The starting design was a 93-residue minibinder modelled against a tail assembly chaperone, or possibly one domain of it. It lay with its second helix across a largely helical face of the target. All structures here were computed, and every change in binding is a prediction, not a measurement.

Target sequence: MSSKSIEDRKAALFARTSTPVLLQSAATLEALSSPTADQRMVRAWTFDEIERRVGKITLDEEPEFERVYDETDSYLAALVALRPQLAK

Starting design: MPKEFEVEVSEKDLDKILEILEENLEKAIEEENLPKALELELVINGIEFIKKEVKKGKKAIGYDEGIFEIDGKEYVVGPAFLKVIAILIVIEQ

Predicted starting complex, target first:
């Protein structure tokens, strides 16, 4: 019997996922031209998990994040700019 | 949006849908297809909600767009993926 919450299911799946796979998945989700509502939610979860691993964007960091986001139209590019360890 | 079919779903139907979804989830995980796996977790969570309502004795009507109706309220559980599963259930009945 499973009464797992969606949060429990999400956490279990992320716990089994390497950071390289997580980054590739984020890139795939970001590249979708017409994502469904579910795909947009999954994209947000994937970005949130990346941030959990490398540190959330702080209030002081938001101007630089937004600047890179505006220049690249990519959340992932903006995150990597502030967390260069993701670029390896 | 026009609906192609509607069917009353039983707890047994929902268990069959969950079995198929879990098989697809395992495949997505084996393939390291995280986006698909996460999407499947969402759908499974939605189907489990519908199943809880049916176990309470409520009547659930399934539609071809991944929509279920309970007590006149519509719940969107999954798009094209669930549509295929729902069609398969109807054909087998």
């Amino acid at each position: 019997m499973s009464s797992k919450s969606i949060e429990d299911r999400k956490a279990a799946l992320f716990a089994r996922t390497s950071t390289p796979v997580l980054l590739q998945s984020a890139a795939t989700l970001e590249a979708l031209s017409s994502p469904t509502a579910d795909q947009r939610m999954v994209r947000a979860w994937t970005f949130d998990e990346i941030e959990r691993r490398v540190g959330k964007i702080t209030l002081d960091e938001e101007p630089e994040f937004e600047r890179v986001y505006d220049e690249t139209d990519s959340y992932l590019a903006a995150l990597v700019a502030l967390r260069p360890q993701l670029a390896k | 949006m026009p609906k192609e079919f509607e069917v009353e779903v039983s707890e047994k139907d929902l268990d069959k849908i969950l079995e198929i979804l879990e098989e697809n989830l395992e495949k997505a995980i084996e393939e390291e297809n995280l986006p698909k796996a996460l999407e499947l977790e969402l759908v499974i969570n939605g189907i489990e909600f519908i199943k809880k309502e049916v176990k309470k004795g409520k009547k659930a009507i399934g539609y071809d767009e991944g929509i279920f109706e309970i007590d006149g309220k519509e719940y969107v559980v999954g798009p094209a993926f669930l549509k295929v599963i729902a069609i398969l259930i109807v054909i087998e009945q």

In the binder's second helix, L34, P35, A37, L38 and L42 met a mostly hydrophobic stretch of the target that included L13, F14, L22, L29, M41, V42 and W45. Farther along, binder E41 and E48 formed salt bridges with target R9, and binder N45 rested against target I6. The binder's first helix contributed I29, against target L13, and the following loop placed E32 against target V21. Every edit was made to the binder, starting from the running best.

Trial 1 changed E to L at position 32, and predicted affinity stayed about the same. The glutamate had rested against target V21, whereas the leucine only grazed it. A hydrophobic side chain can suit a valine neighbour, but probably gains little with so slight a contact.

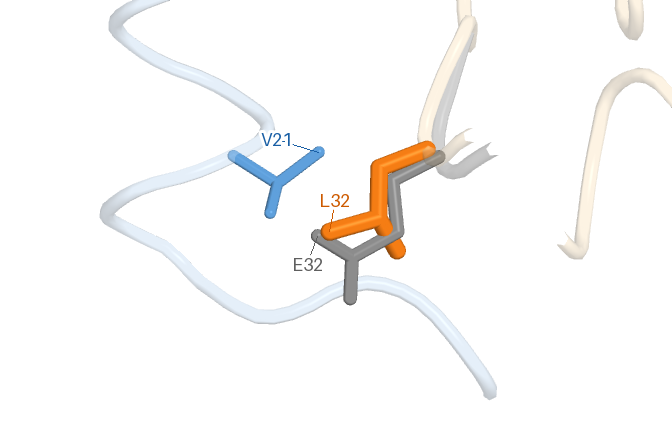
E to L at position 32 near target V21, with the old side chain gray, the new one orange and target residues blue. Throughout, dashed lines are the polar contacts of just the one model drawn; a bond that most other predictions lack is treated as absent in the text.

Trial 2, E to K at position 32, left the modelled interface about as good as before. The lysine hardly reached target V21, while binder L34 picked up target T17. Reversing the charge mattered little, plausibly because valine offers no charge to pair with.

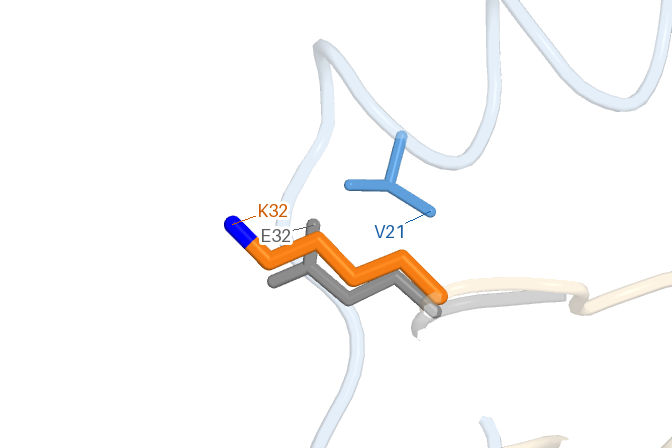
E to K at position 32, beside target V21.

Trial 3 changed E to D at position 32, with no real effect on predicted binding. The shorter acid kept only a faint contact with target V21. This loop position appeared tolerant, and the starting design remained the running best.

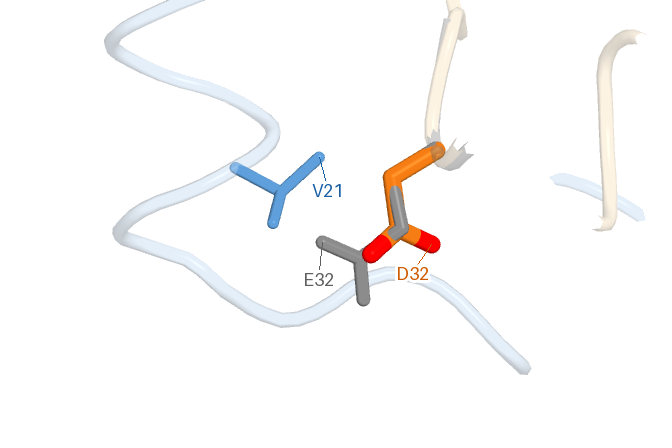
E to D at position 32, with target V21.

Trial 4 combined E to Y at position 39, E to Y at position 41 and V to I at position 77. The modelled interface deteriorated sharply, and the binder could no longer be placed reliably. Binder E39 had skimmed target Q39 and V42, and V77, in a loop, had skimmed target D38. Removing the salt bridge from E41 to target R9, or crowding the helix face with aromatic rings, may have contributed, but the edits cannot be separated.

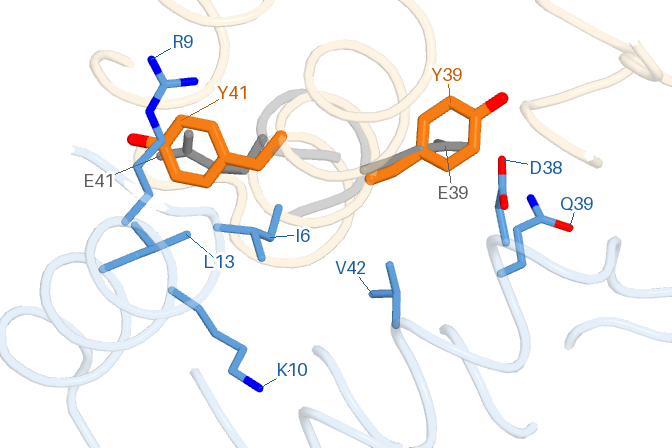
E to Y at positions 39 and 41, with target residues including I6, R9, Q39 and V42.

Trial 5 paired P to E at position 35 with N to D at position 45, and the modelled interaction held steady. The glutamate kept the proline's contacts with target S25 and L29 and added a hydrogen bond to S25. The aspartate still lay against target I6. An extra hydrogen bond need not pay, since polar groups give up water to form it.

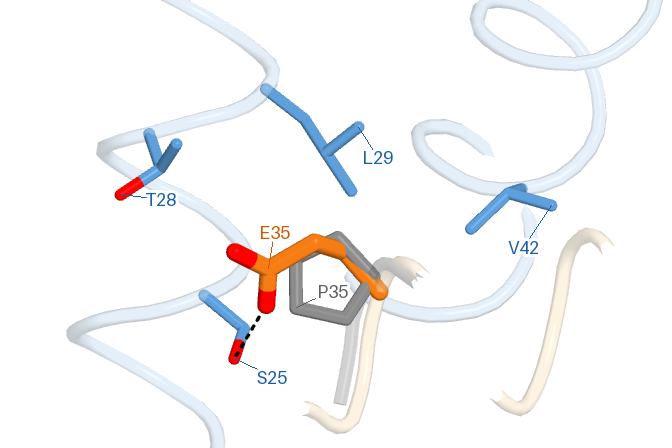
P to E at position 35, near target S25 and L29.

Trial 6, L to I at position 38 with E to Q at position 48, was predicted to impair binding severely. No dependable binding arrangement emerged. Binder L38 had nestled among target L13, F14, V42 and W45, and isoleucine, which branches nearer the backbone, may fit there poorly. Glutamine also lacks the charge that paired binder E48 with target R9, so either edit could be responsible.

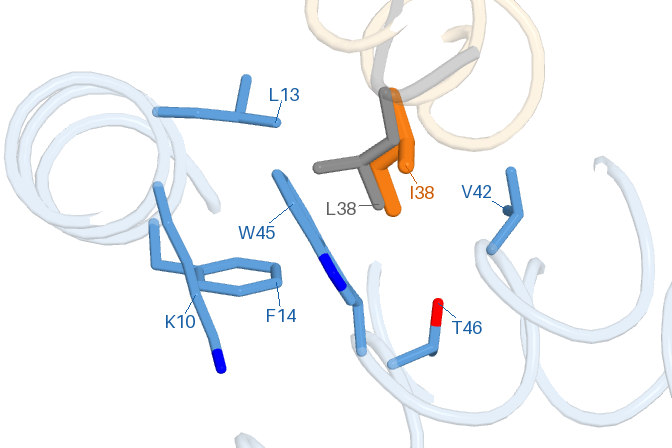
L to I at position 38, among target L13, F14, V42 and W45.

Trial 7 made E to D at position 32 and L to Y at position 42, and predicted affinity was essentially unchanged. The aspartate lay against target V21. The tyrosine retained the leucine's contacts with target M41 and W45 but not D38, which instead formed a hydrogen bond with the backbone of binder A80. Binder L34 also reached target T17. Position 42 apparently had room for a ring.

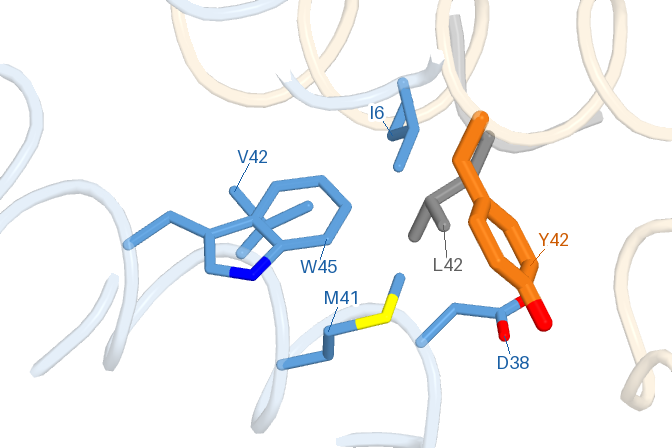
L to Y at position 42, near target D38, M41 and W45.

Trial 8 changed E to D at position 39 and E to S at position 48. The modelled interaction got much weaker, leaving the binder's placement uncertain. Binder E39 had been marginal, so losing the salt bridge from E48 to target R9 is a tempting explanation, though neither edit was tested alone. Both new residues also favor helices less than glutamate does.

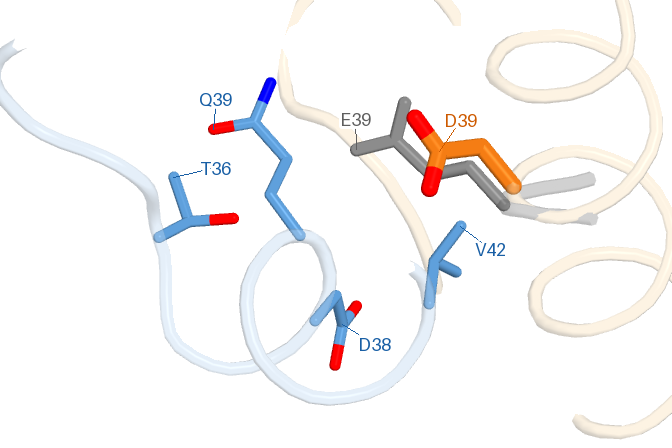
E to D at position 39, near target Q39 and V42.

In trial 9, L to V at position 38 came with L to M at position 42, and predicted affinity decreased steeply. The model found no convincing complex. These neighbouring leucines had shared target W45, and a smaller valine might leave the hollow by target L13 and F14 underfilled. The methionine's part is unknown.

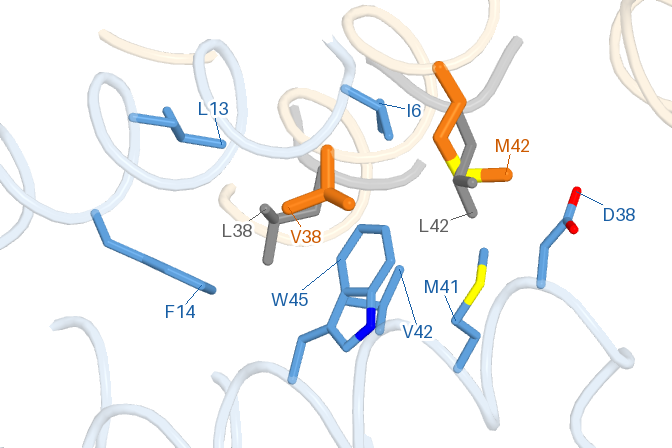
L to V at position 38 and L to M at position 42, with target residues including L13, F14, M41 and W45.

Trial 10 changed G to R at position 78, and the modelled interface neither improved nor deteriorated appreciably. The loop glycine had scarcely met target D38, while the arginine lay against it and formed a salt bridge. Binder I44 also gained contact with target R9. Ion pairs at an interface's edge compete with water, which may explain the lack of benefit.

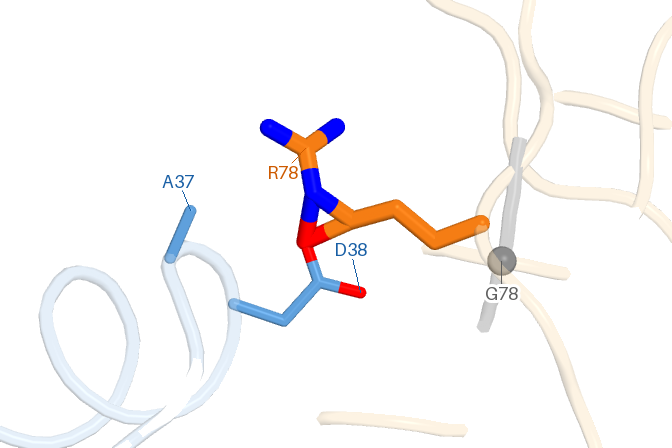
G to R at position 78, beside target A37 and D38.

Trial 11, P to L at position 35, was predicted to impair binding greatly. The proline had sat against target S25 and L29 near the start of the binder's second helix, and with leucine no trustworthy placement remained. Glutamate had been accepted here in trial 5, so proline itself was not essential. Leucine's branched shape may be awkward, but the contacts do not settle it.

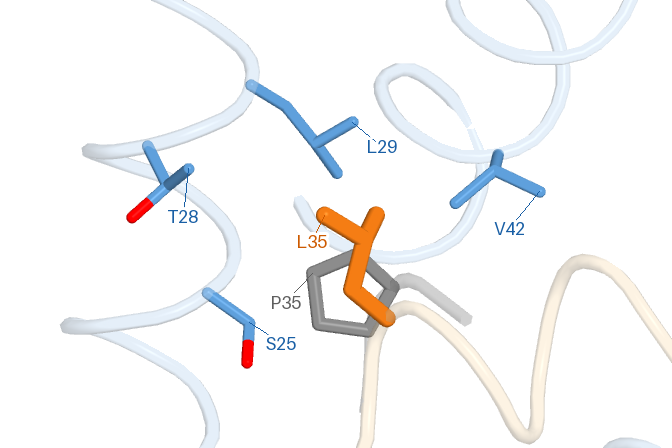
P to L at position 35, near target S25 and L29.

Trial 12 brought together L to S at position 34, L to W at position 38 and E to K at position 41. The modelled interaction became far weaker, with no well-defined complex. Serine removed the bulk that had met target L13, L22 and S25, tryptophan may have overfilled the leucine's hollow, and lysine put a positive charge by target R9. Any of these could have hurt.

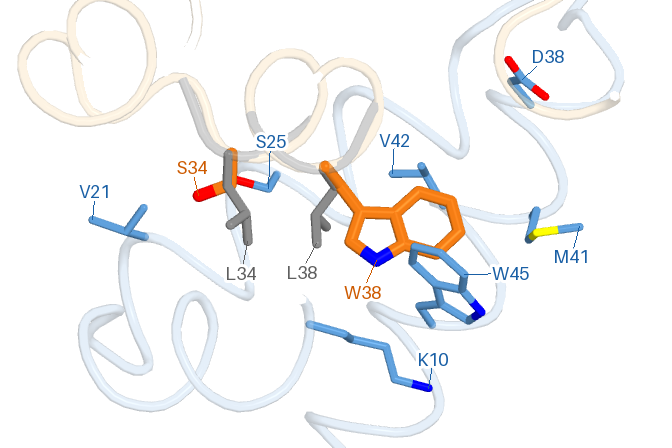
L to S at position 34 and L to W at position 38, laid onto the earlier design's pose, with target residues including S25, V42 and W45.

Trial 13 changed I to A at position 29 and L to I at position 42, and the modelled interface improved. The alanine only brushed target L13 and R16, whereas the old isoleucine had pressed against L13. The new I42 kept the leucine's partners, target D38, M41 and W45. Binder E26 gained a salt bridge with target R16, while E48 lost its bridge to target R9, showing that this pair was dispensable here. The smaller residue at 29 may have let the first helix settle differently, though neither edit can be credited alone. Both were carried forward in the new running best.

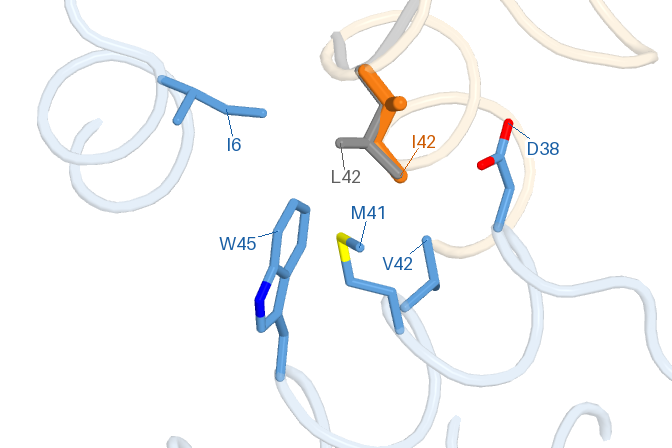
L to I at position 42, with target D38, M41 and W45.

Trial 14, D to E at position 15, made no real difference to predicted affinity. Neither acid, on the binder's first helix, kept a lasting contact with the target.

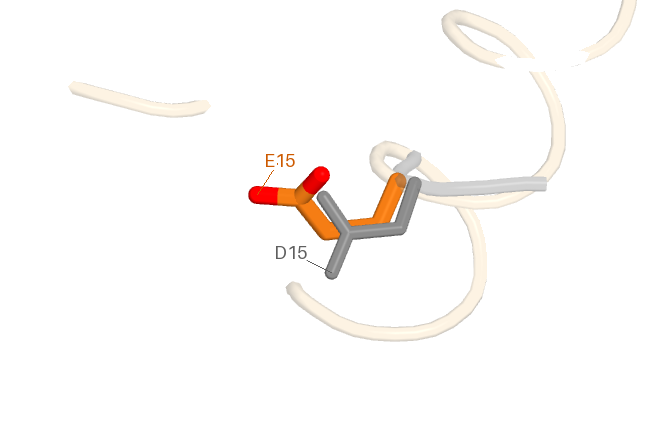
D to E at position 15, with no target residue close enough to draw.

Trial 15 combined E to D at position 22, E to P at position 26 and L to R at position 38. The modelled interface deteriorated drastically, and the binder's position became unreliable. In the running best, binder E22 and E26 had formed salt bridges with target R9 and R16, respectively. Aspartate has less reach, proline can break a helix, and arginine brings charge to a hydrophobic hollow, so there were several plausible causes.

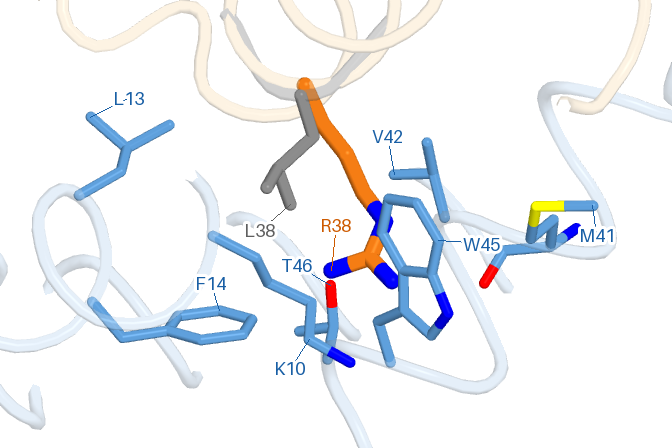
L to R at position 38, laid onto the earlier design's pose, among target L13, F14, V42 and W45.

Trial 16 changed V to A at position 43, and the modelled interaction stayed about as strong. Although in the second helix, neither side chain consistently touched the target. Neighbouring binder I44 gained contact with target R9, but the edit was not kept.

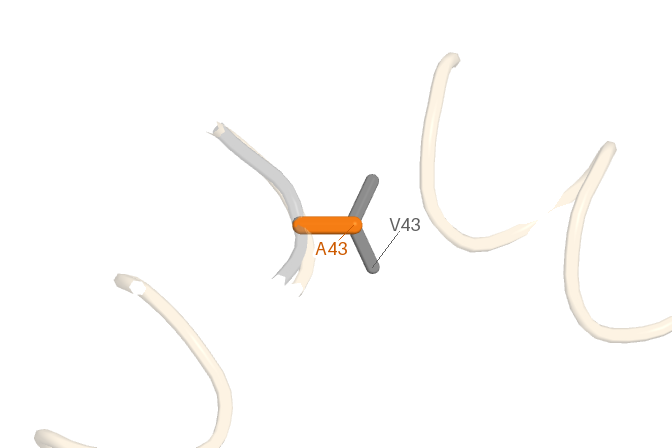
V to A at position 43, with no target residue near enough to show.

With trial 17, E to I at position 41, predicted affinity increased. The glutamate had engaged only target R9, whereas the isoleucine lay against target I6, R9, K10 and L13. Binder E48 also regained its salt bridge with R9. Arginine and lysine have long hydrocarbon stems, so a compact uncharged residue probably fitted among them better than the acid had. This design became the running best.

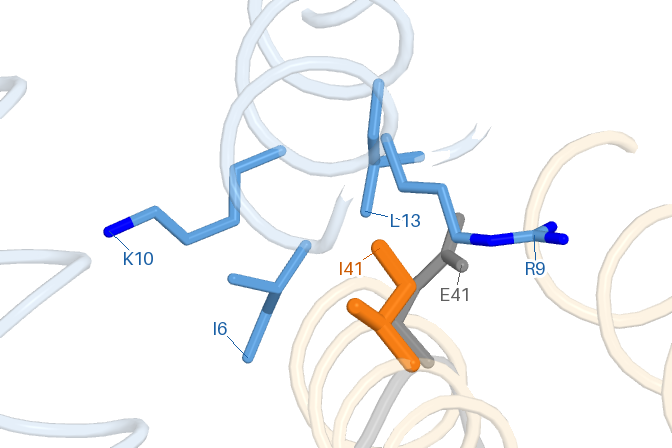
E to I at position 41, among target I6, R9, K10 and L13.

Trial 18, E to M at position 32, left predicted binding much as it was. Methionine rested against target V21 just as glutamate had, again suggesting that this position cared little about side-chain chemistry.

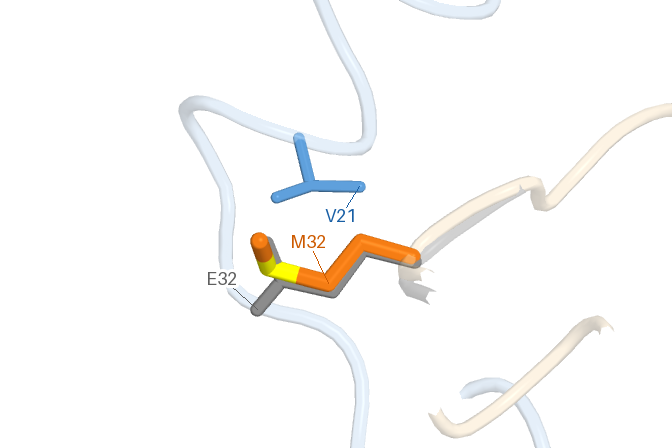
E to M at position 32, next to target V21.

Trial 19 made I to N at position 41, I to T at position 44 and K to E at position 83, and together they were predicted to improve binding. The asparagine gave up target K10 and L13, stayed against I6, and formed hydrogen bonds with the I6 backbone and with R9. The threonine kept the isoleucine's contact with target R9, and position 83, in the third helix, made no lasting target contact either way. Binder L25 gained target L13, while binder L34 lost L13 and T17, and binder E22 lost its bridge to R9. The hydrogen bonds may have outweighed these losses, but no edit was isolated. All three were kept.

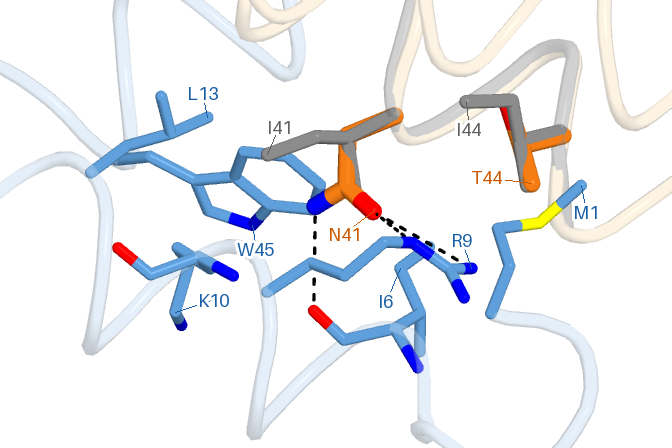
I to N at position 41 and I to T at position 44, with target residues including I6, R9, K10 and L13.

The design from trial 19 was the best overall, carrying A29, N41, I42, T44 and E83. Its modelled interaction was much stronger than the starting design's, and its interface was predicted with confidence.

Final design: MPKEFEVEVSEKDLDKILEILEENLEKAAEEENLPKALELNIVTNGIEFIKKEVKKGKKAIGYDEGIFEIDGKEYVVGPAFLEVIAILIVIEQ

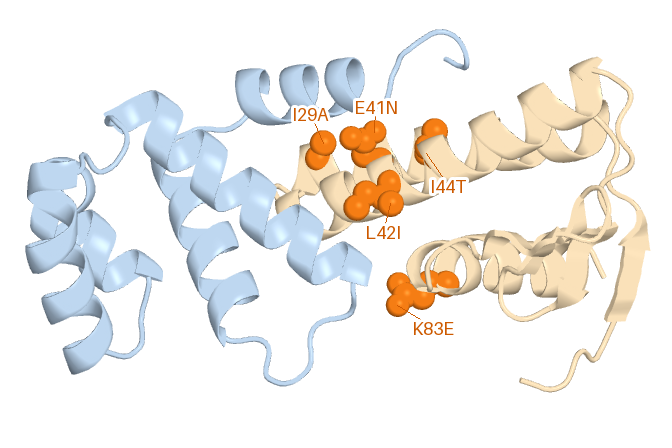
The whole final complex, with the target pale blue, the binder pale orange and the side chains that differ from the start as orange spheres.

For this target, the predictions favor a helix that covers the hydrophobic patch around L13, F14, V42 and W45. Leucine is the safest choice at binder position 38, since every replacement accompanied a large predicted loss, although none was tested alone. Around it, the best design used binder L25 and A37 against target L13, L34 against target F14 and S25, and I42 against target M41 and W45, with a small alanine at 29. Position 35 accepted proline or glutamate, but leucine is best avoided there.

Near target I6 and R9, the predictions favor a compact, uncharged residue at binder position 41, either isoleucine for packing or asparagine for hydrogen bonds. Tyrosine and lysine there appeared only in designs predicted to bind far more weakly. Glutamates at binder positions 26 and 48 complement target R16 and R9 and are prudent to keep, though their separate worth is unproven. Edits at binder positions 15, 32, 43 and 78 offered little predicted gain, even when they added a salt bridge.